Designing a helical minibinder for an HPt domain

A binder here faces a mixed chemical problem: the site is a helical surface on which leucines, phenylalanines and a methionine lie among charged and polar side chains. Covering the greasy parts is favorable, but burying a charge without a partner is costly. The target is an HPt domain-containing protein from an unclassified Bacteroidota bacterium, and the binder has 66 residues.

Target sequence: MSTQEPKPYNLKKLSGFLGDDPQQVVEMIGLFLETIPPELVLLKENAARGCFDEVATIAHRIKPSLDVFDLQQAMKVIRTLELFSKDGATQREVPALVEELTVTLQYALKIMADELRH

Starting binder sequence: SPTERDLARTRRMIRKYQAQLADAQARLAKAEPGSDEAKSLEQQITTATALIDWLSEHEERLIGML

Structure prediction before any mutation:
Amino acid sequence: MSTQEPKPYNLKKLSGFLGDDPQQVVEMIGLFLETIPPELVLLKENAARGCFDEVATIAHRIKPSLDVFDLQQAMKVIRTLELFSKDGATQREVPALVEELTVTLQYALKIMADELRH
Amino acid sequence: SPTERDLARTRRMIRKYQAQLADAQARLAKAEPGSDEAKSLEQQITTATALIDWLSEHEERLIGML
């Protein structure tokens, strides 16, 4: 018997803050769907080029949006990514962390996009 | 321009959520510690902070596109 995996995000914090204003929630999801894919492209490109300062900058820029949607797995990965990108001793780990983050966020983006289509 | 419209809207949201944050902080200071109200206000403060941080990063990106 297959079990339903929990969603990679939840809207409880955001909806509670916005006072059950579904239009604002939809608007924030839309912003996330619009802005994250280009950031993932930039992360992959900069990691491949060894531009680790830029990787850290991008990771820092993304991190608050992950908190808004309570993306716990992605948050764990991006914290490590930001930290490792700033330290020459750990920078060789960065491409694998970017790949892990990309897979994690692409799954979340798919589920969130499906929910907007309601 | 679309970027300038997005920037103006982003700035309005930041101002709105900063006011909500300040209100929640003031209400938390008066709430009974550990009460359901205090816990709710703490969650609102955490969420407002993340939203403001996210929109502030987005604002910086939009400024760089001008």
């Amino acid at each position: 018997m297959s079990t339903q995996e929990p969603k990679p995000y939840n809207l409880k914090k955001l909806s509670g803050f916005l006072g059950d204003d579904p239009q604002q929630v939809v608007e924030m999801i839309g912003l996330f769907l619009e802005t994250i894919p280009p950031e993932l492209v930039l992360l992959k490109e900069n990691a491949a080029r060894g531009c680790f300062d830029e990787v850290a900058t991008i990771a820092h820029r993304i991190k608050p949006s992950l908190d808004v949607f309570d993306l716990q797995q992605a948050m764990k990965v991006i914290r490590t990514l930001e930290l490792f990108s700033k330290d020459g001793a750990t920078q060789r780990e960065v491409p694998a962390l970017v790949e892990e983050l990309t897979v994690t966020l692409q799954y979340a983006l798919k589920i969130m996009a499906d929910e907007l289509r309601h | 321009s679309p970027t300038e419209r997005d920037l103006a809207r982003t700035r309005r949201m930041i101002r709105k959520y900063q006011a909500q944050l300040a209100d929640a902080q003031a209400r938390l200071a008066k709430a009974e510690p550990g009460s359901d109200e205090a816990k709710s206000l703490e969650q609102q403060i955490t969420t407002a902070t993340a939203l403001i941080d996210w929109l502030s990063e987005h604002e910086e990106r939009l400024i760089g596109m001008l």

Every structure and binding outcome here is a computed prediction, with no measurement behind it.

In the starting model, the binder's first helix pairs Arg9 with target Glu27 and lays Tyr17 against target Phe17 and Leu18. Its second helix supplies most contacts, with Leu51 and Trp54 on the greasy surface. Mutations at positions 9, 13 and 16 lie in the first helix, and all others in the second. Each mutant is made from, and compared with, the best design so far, called the incumbent.

Problem. What affinity change is expected from Lys16 to Ile with Glu57 to Asp?

Solution. A predicted decrease, so the starting design stays. Lys16 only grazes target Gln24, and Ile makes no lasting contact. Asp57 still meets target Arg61 but sits near target Glu39, where repulsion between acids may contribute to the loss.

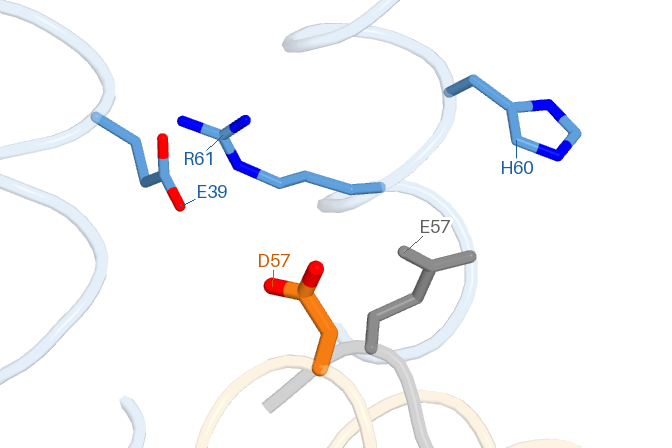
Glu57 to Asp near target Glu39, His60 and Arg61, with the old side chain gray, the new one orange and target residues blue. Only one of the repeated predictions is pictured each time, with dashes for its possible hydrogen bonds; the text counts only contacts that most of the models share.

Problem. Would a mutant carrying Thr47 to Ile and Ala48 to Leu improve on the incumbent?

Solution. No, a large setback is predicted. Ile47 keeps target Lys13 and Phe17 and adds Val68, while Leu48 touches target Phe17 as Ala did. These contacts do not explain the drop, though Leu may be too bulky here.

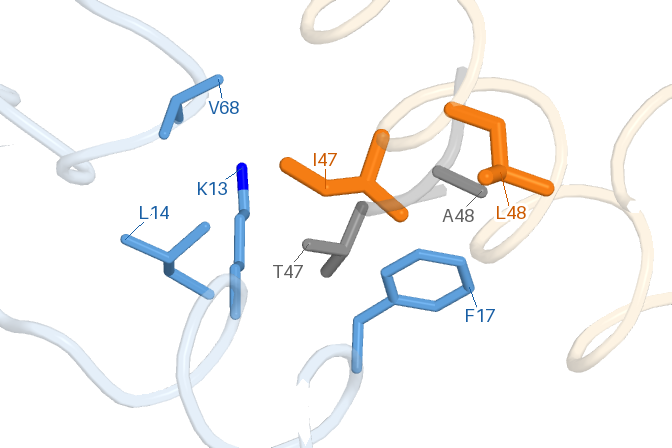
Thr47 to Ile and Ala48 to Leu beside target Lys13, Leu14, Phe17 and Val68.

Problem. After Gln43 to Asn and Leu55 to Asp, is binding predicted to be more or less avid?

Solution. Less avid, it seems. The shorter Asn loses target Lys13, and Asp55 puts a charge beside greasy target Met28 and Leu31, probably a poor match. The first helix also loses contacts, including the salt bridge from Arg9 to target Glu27.

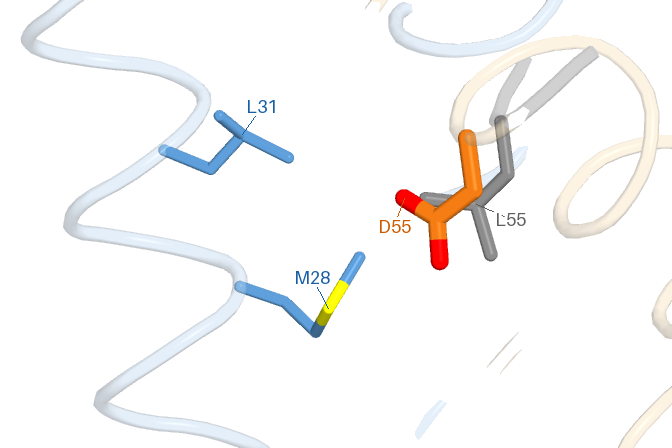
Leu55 to Asp beside target Met28 and Leu31.

Problem. How would Arg9 to Tyr, Ala48 to Leu, Leu51 to Phe and Asp53 to Glu change the interaction?

Solution. They are predicted to weaken it greatly. No reliable bound arrangement emerges, so new contacts cannot be read. Tyr cannot form Arg9's salt bridge, but no single mutation can be blamed.

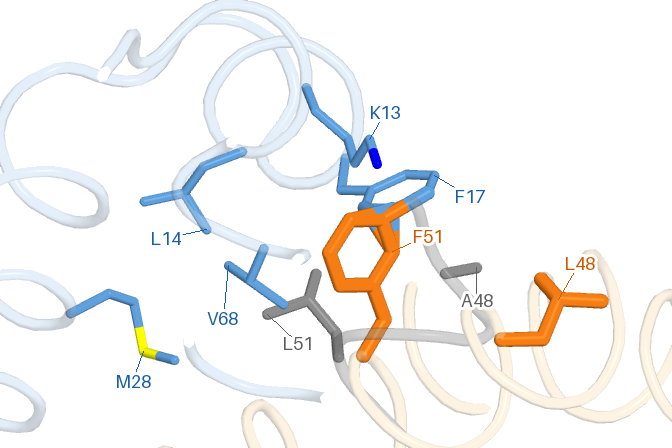
Leu51 to Phe and Ala48 to Leu with target Leu14, Phe17, Met28 and Val68.

Problem. Should we expect Thr47 to Ile with Glu57 to His to boost binding?

Solution. Yes, a boost is predicted, and this mutant becomes the incumbent. Ile47 again adds target Val68. His57 keeps the contact with target Arg61 while removing an acid, which may help near target Glu39. Since Ile47 is tolerated here, Leu48 becomes the likelier culprit in their earlier pairing.

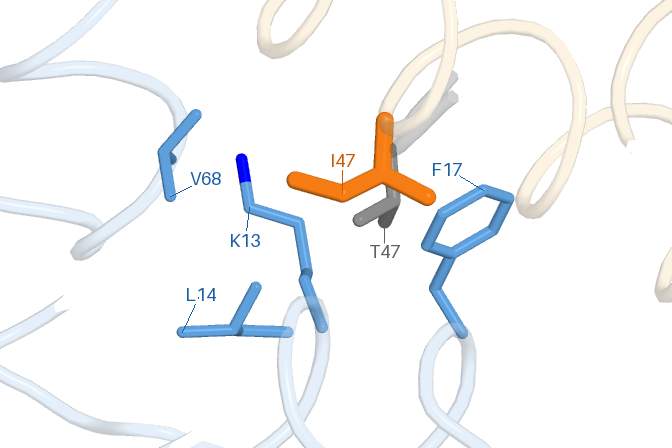
Thr47 to Ile beside target Lys13, Leu14, Phe17 and Val68.

Problem. What affinity change is expected from Lys16 to Met with His57 to Lys?

Solution. A large predicted decrease, with no trustworthy model of the complex. In the incumbent, Lys16 hydrogen-bonds to target Gln24, which Met cannot match. Lys57 would also bring a positive charge toward target Arg61. Either could matter.

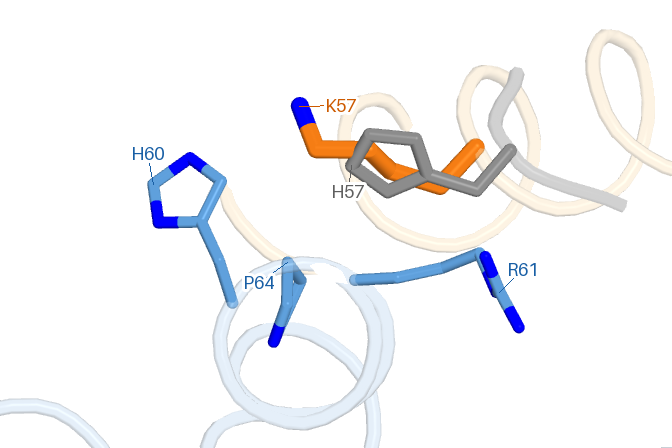
His57 to Lys near target His60, Arg61 and Pro64.

Problem. Would a mutant carrying Glu42 to Lys and Gly64 to Ala improve on the incumbent?

Solution. No, the predicted change is lateral, and neither mutation is kept. Neither position holds a lasting target contact before or after, which probably explains why even a charge reversal goes unnoticed.

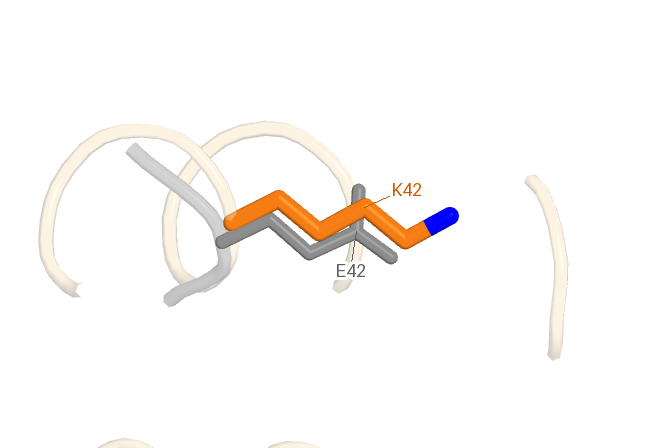
Glu42 to Lys, with no target residue close enough to draw.

Problem. After Ala48 to Leu and Trp54 to Met, is binding predicted to be more or less avid?

Solution. Less avid, it seems. Met54 keeps target Leu31, Phe32 and Phe69 but gives up Met28, Pro64, Ser65 and Val68, so a slim chain apparently cannot cover what the broad ring does. Leu48 still touches target Phe17 and may share the blame. Other contacts shift, with both gains and losses.

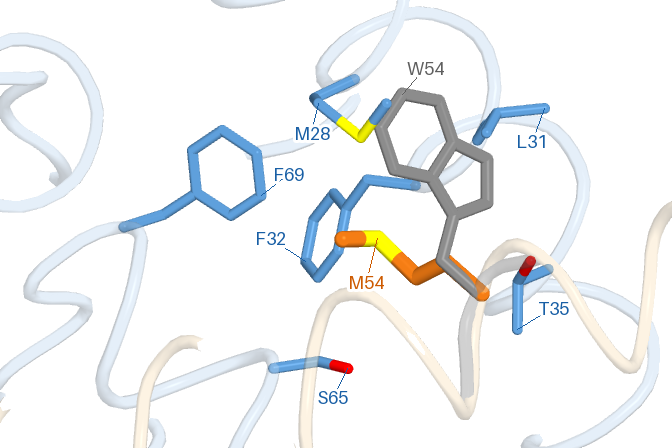
Trp54 to Met among target Met28, Leu31, Phe32 and Phe69, with the old binder laid onto the new pose.

Problem. How would Ala48 to Ser and Trp54 to Tyr change the interaction?

Solution. They should weaken it sharply, by prediction, and no dependable pose is found. Both add a hydroxyl where the binder meets greasy target residues, and Tyr is smaller than Trp. Either feature might spoil the fit.

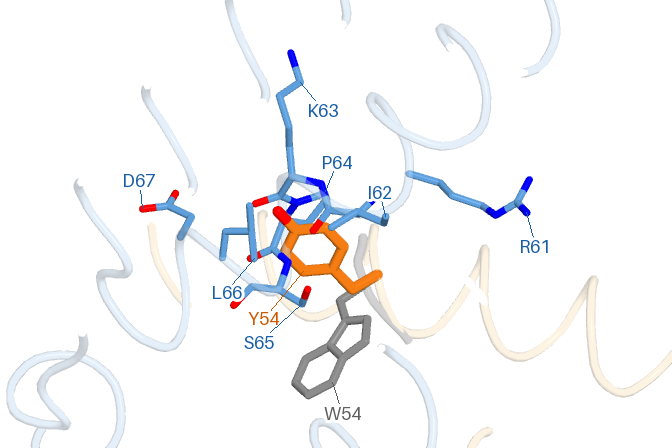
Trp54 to Tyr near target Arg61, Pro64, Ser65 and Asp67, with the mutant laid onto the earlier design's pose.

Problem. Should we expect Ile47 to Thr with Ala50 to Ser to boost binding?

Solution. Yes, a boost is predicted, giving a new incumbent that retains His57. Ala50 merely rests against target Asp67, whereas Ser hydrogen-bonds to it and also touches target Pro64. That may outweigh the restored Thr47 losing target Lys13 and Val68.

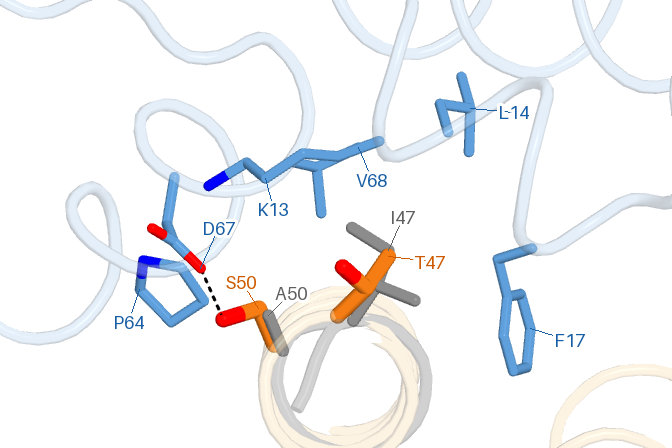
Ile47 to Thr and Ala50 to Ser with target Lys13, Phe17, Pro64, Asp67 and Val68.

Problem. What affinity change is expected from Leu51 to Phe with Asp53 to Phe?

Solution. A large predicted decrease. Phe51 adds target Leu18 to Leu14, Phe17 and Val68, while Phe53 reaches only target Pro64, as Asp did. Binder Gln43 loses target Lys13, but other contacts form, so the contacts leave the size of the loss unexplained.

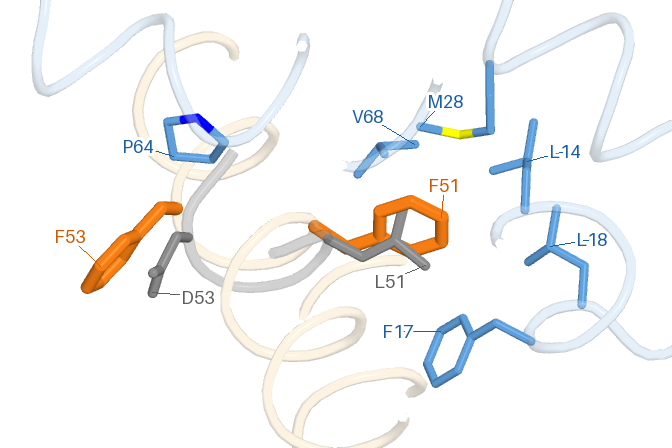
Leu51 to Phe and Asp53 to Phe with target Leu14, Phe17, Leu18, Pro64 and Val68.

Problem. Would a mutant carrying Ser50 to Ala, Leu51 to Phe, Asp53 to Phe and His57 to Lys improve on the incumbent?

Solution. Yes, an improvement is predicted, and it becomes the incumbent. The binder sits differently. Phe51 trades target Val68 for Leu18 and Met28, and Phe53 leaves target Pro64 for Thr35, Glu39, Arg61 and Ile62. Lys57 rests on target Thr35, despite the like charge of target Arg61 nearby. Ala50 gives up the hydrogen bond to target Asp67, and the first helix loses some contacts.

The same phenylalanines fare badly with Ser50 and His57, so one or both of the accompanying mutations probably let the rings settle into a better fit.

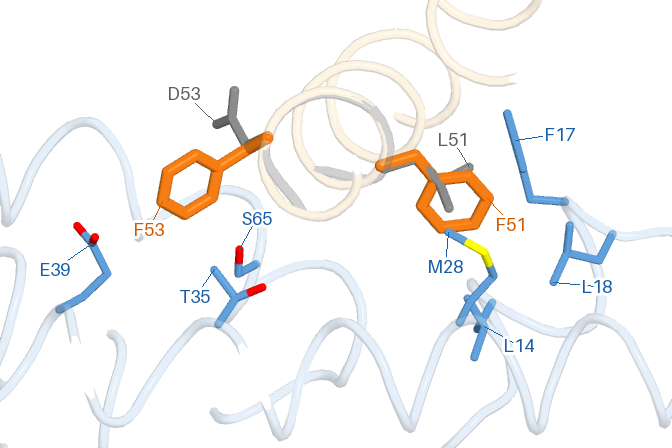
Leu51 to Phe and Asp53 to Phe with target Leu14, Phe17, Leu18, Met28, Thr35 and Glu39, with the old binder laid onto the new pose.

Problem. After Thr47 to Ile and Phe53 to Leu, is binding predicted to be more or less avid?

Solution. Apparently neither, so the incumbent stays. Ile47 adds target Lys13, while Leu53 loses target Glu39 but keeps Thr35, Arg61 and Ile62. Position 53 may need hydrophobic bulk more than a ring, though the two effects could also cancel.

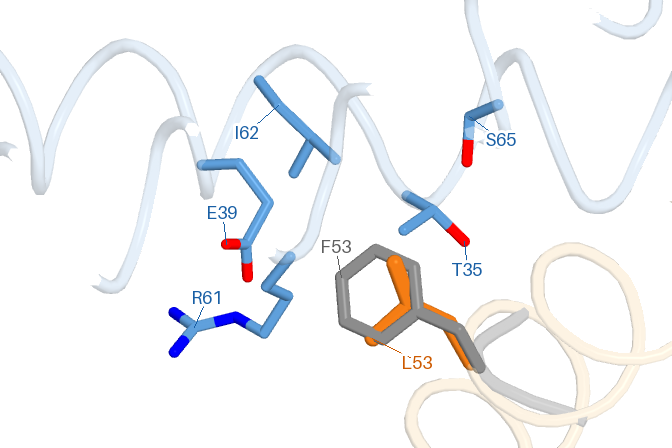
Phe53 to Leu beside target Thr35, Glu39, Arg61 and Ile62.

Problem. How would Arg9 to Pro, Gln43 to Tyr, Leu55 to Met and Arg61 to Leu change the interaction?

Solution. They are predicted to weaken it. Tyr43 hydrogen-bonds to the target backbone at Lys13 and Phe17, and Met55 adds target Met28. However, replacing the binder's arginines removes salt bridges to target Glu27 and Glu34, and Pro may disturb the first helix. Those costs plausibly dominate.

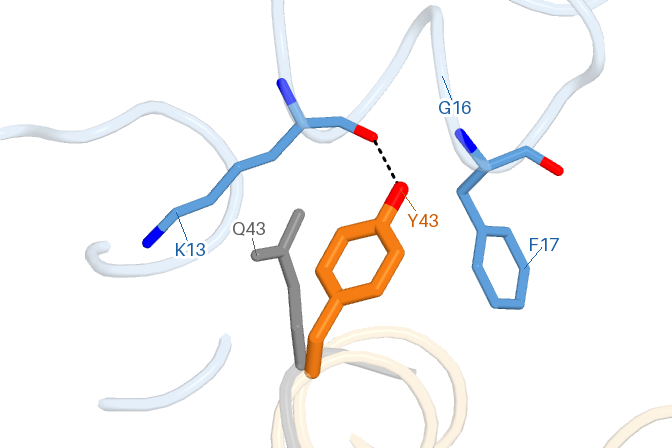
Gln43 to Tyr beside target Lys13, Gly16 and Phe17.

Problem. Should we expect Arg9 to His, Thr47 to Tyr, Ala50 to Gln and Arg61 to His to boost binding?

Solution. No, expect a decline. Tyr47 adds target Lys13, and Gln50 hydrogen-bonds to target Ser65. Yet His9 offers target Glu27 a hydrogen bond in place of a salt bridge, and His61 only brushes target Glu34. Again, new contacts seem not to repay lost charge pairs.

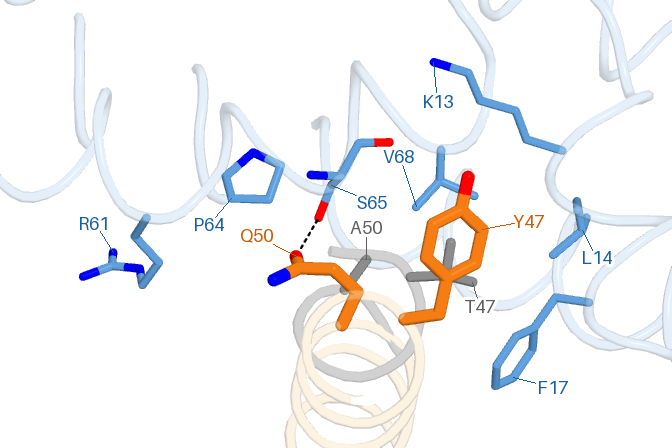
Ala50 to Gln and Thr47 to Tyr with target Lys13, Phe17, Pro64, Ser65 and Val68.

Problem. What affinity change is expected from Met13 to Glu, Phe53 to His, Trp54 to Phe and Lys57 to Asp?

Solution. A large predicted decrease, without a credible bound structure. Phe54 cannot make Trp's hydrogen bond to target Ser65, His53 is more polar than Phe, and Glu13 would bring an acid toward target Glu27. Asp57 reverses a charge, and the separate effects cannot be untangled.

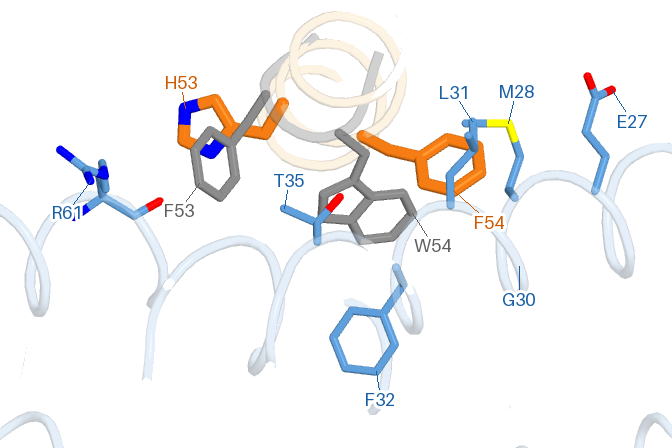
Trp54 to Phe and Phe53 to His near target Met28, Leu31, Phe32, Thr35 and Arg61, with the mutant laid onto the earlier design's pose.

The best design overall differs from the start by Leu51 to Phe, Asp53 to Phe and Glu57 to Lys. Its interface is modelled with confidence, and it is predicted to bind far better than the start.

Final binder sequence: SPTERDLARTRRMIRKYQAQLADAQARLAKAEPGSDEAKSLEQQITTATAFIFWLSKHEERLIGML

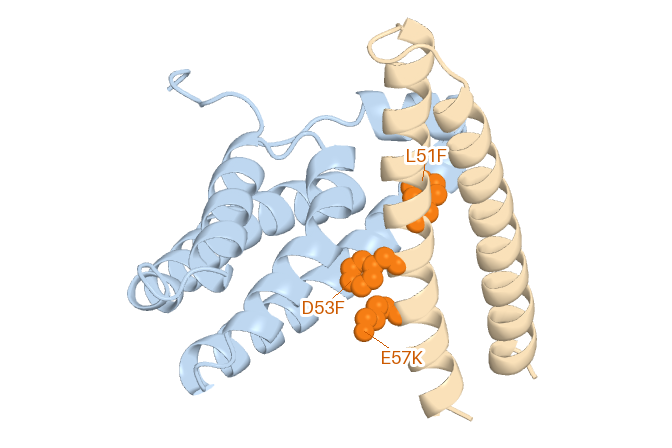
The final complex, with the target pale blue, the binder pale orange and side chains that differ from the start as orange spheres.

For this target, the predictions favor a hydrophobic core on the binder's second helix. Trp54 covers target Met28, Leu31, Phe32 and Phe69, and every mutant replacing it loses, though always alongside other mutations. Phe51 covers target Leu14, Phe17, Leu18 and Met28, while Phe or perhaps Leu at position 53 meets target Thr35 and Ile62. The two phenylalanines are favored in the company of Ala50 and Lys57. Position 47 accepts Thr or Ile.

Around that core, the predictions favor keeping binder Arg9 and Arg61 opposite target Glu27 and Glu34, and retaining Ala48. They argue against Asp at positions 55 and 57, smaller side chains at 54, and trading the flanking salt bridges for extra contacts elsewhere.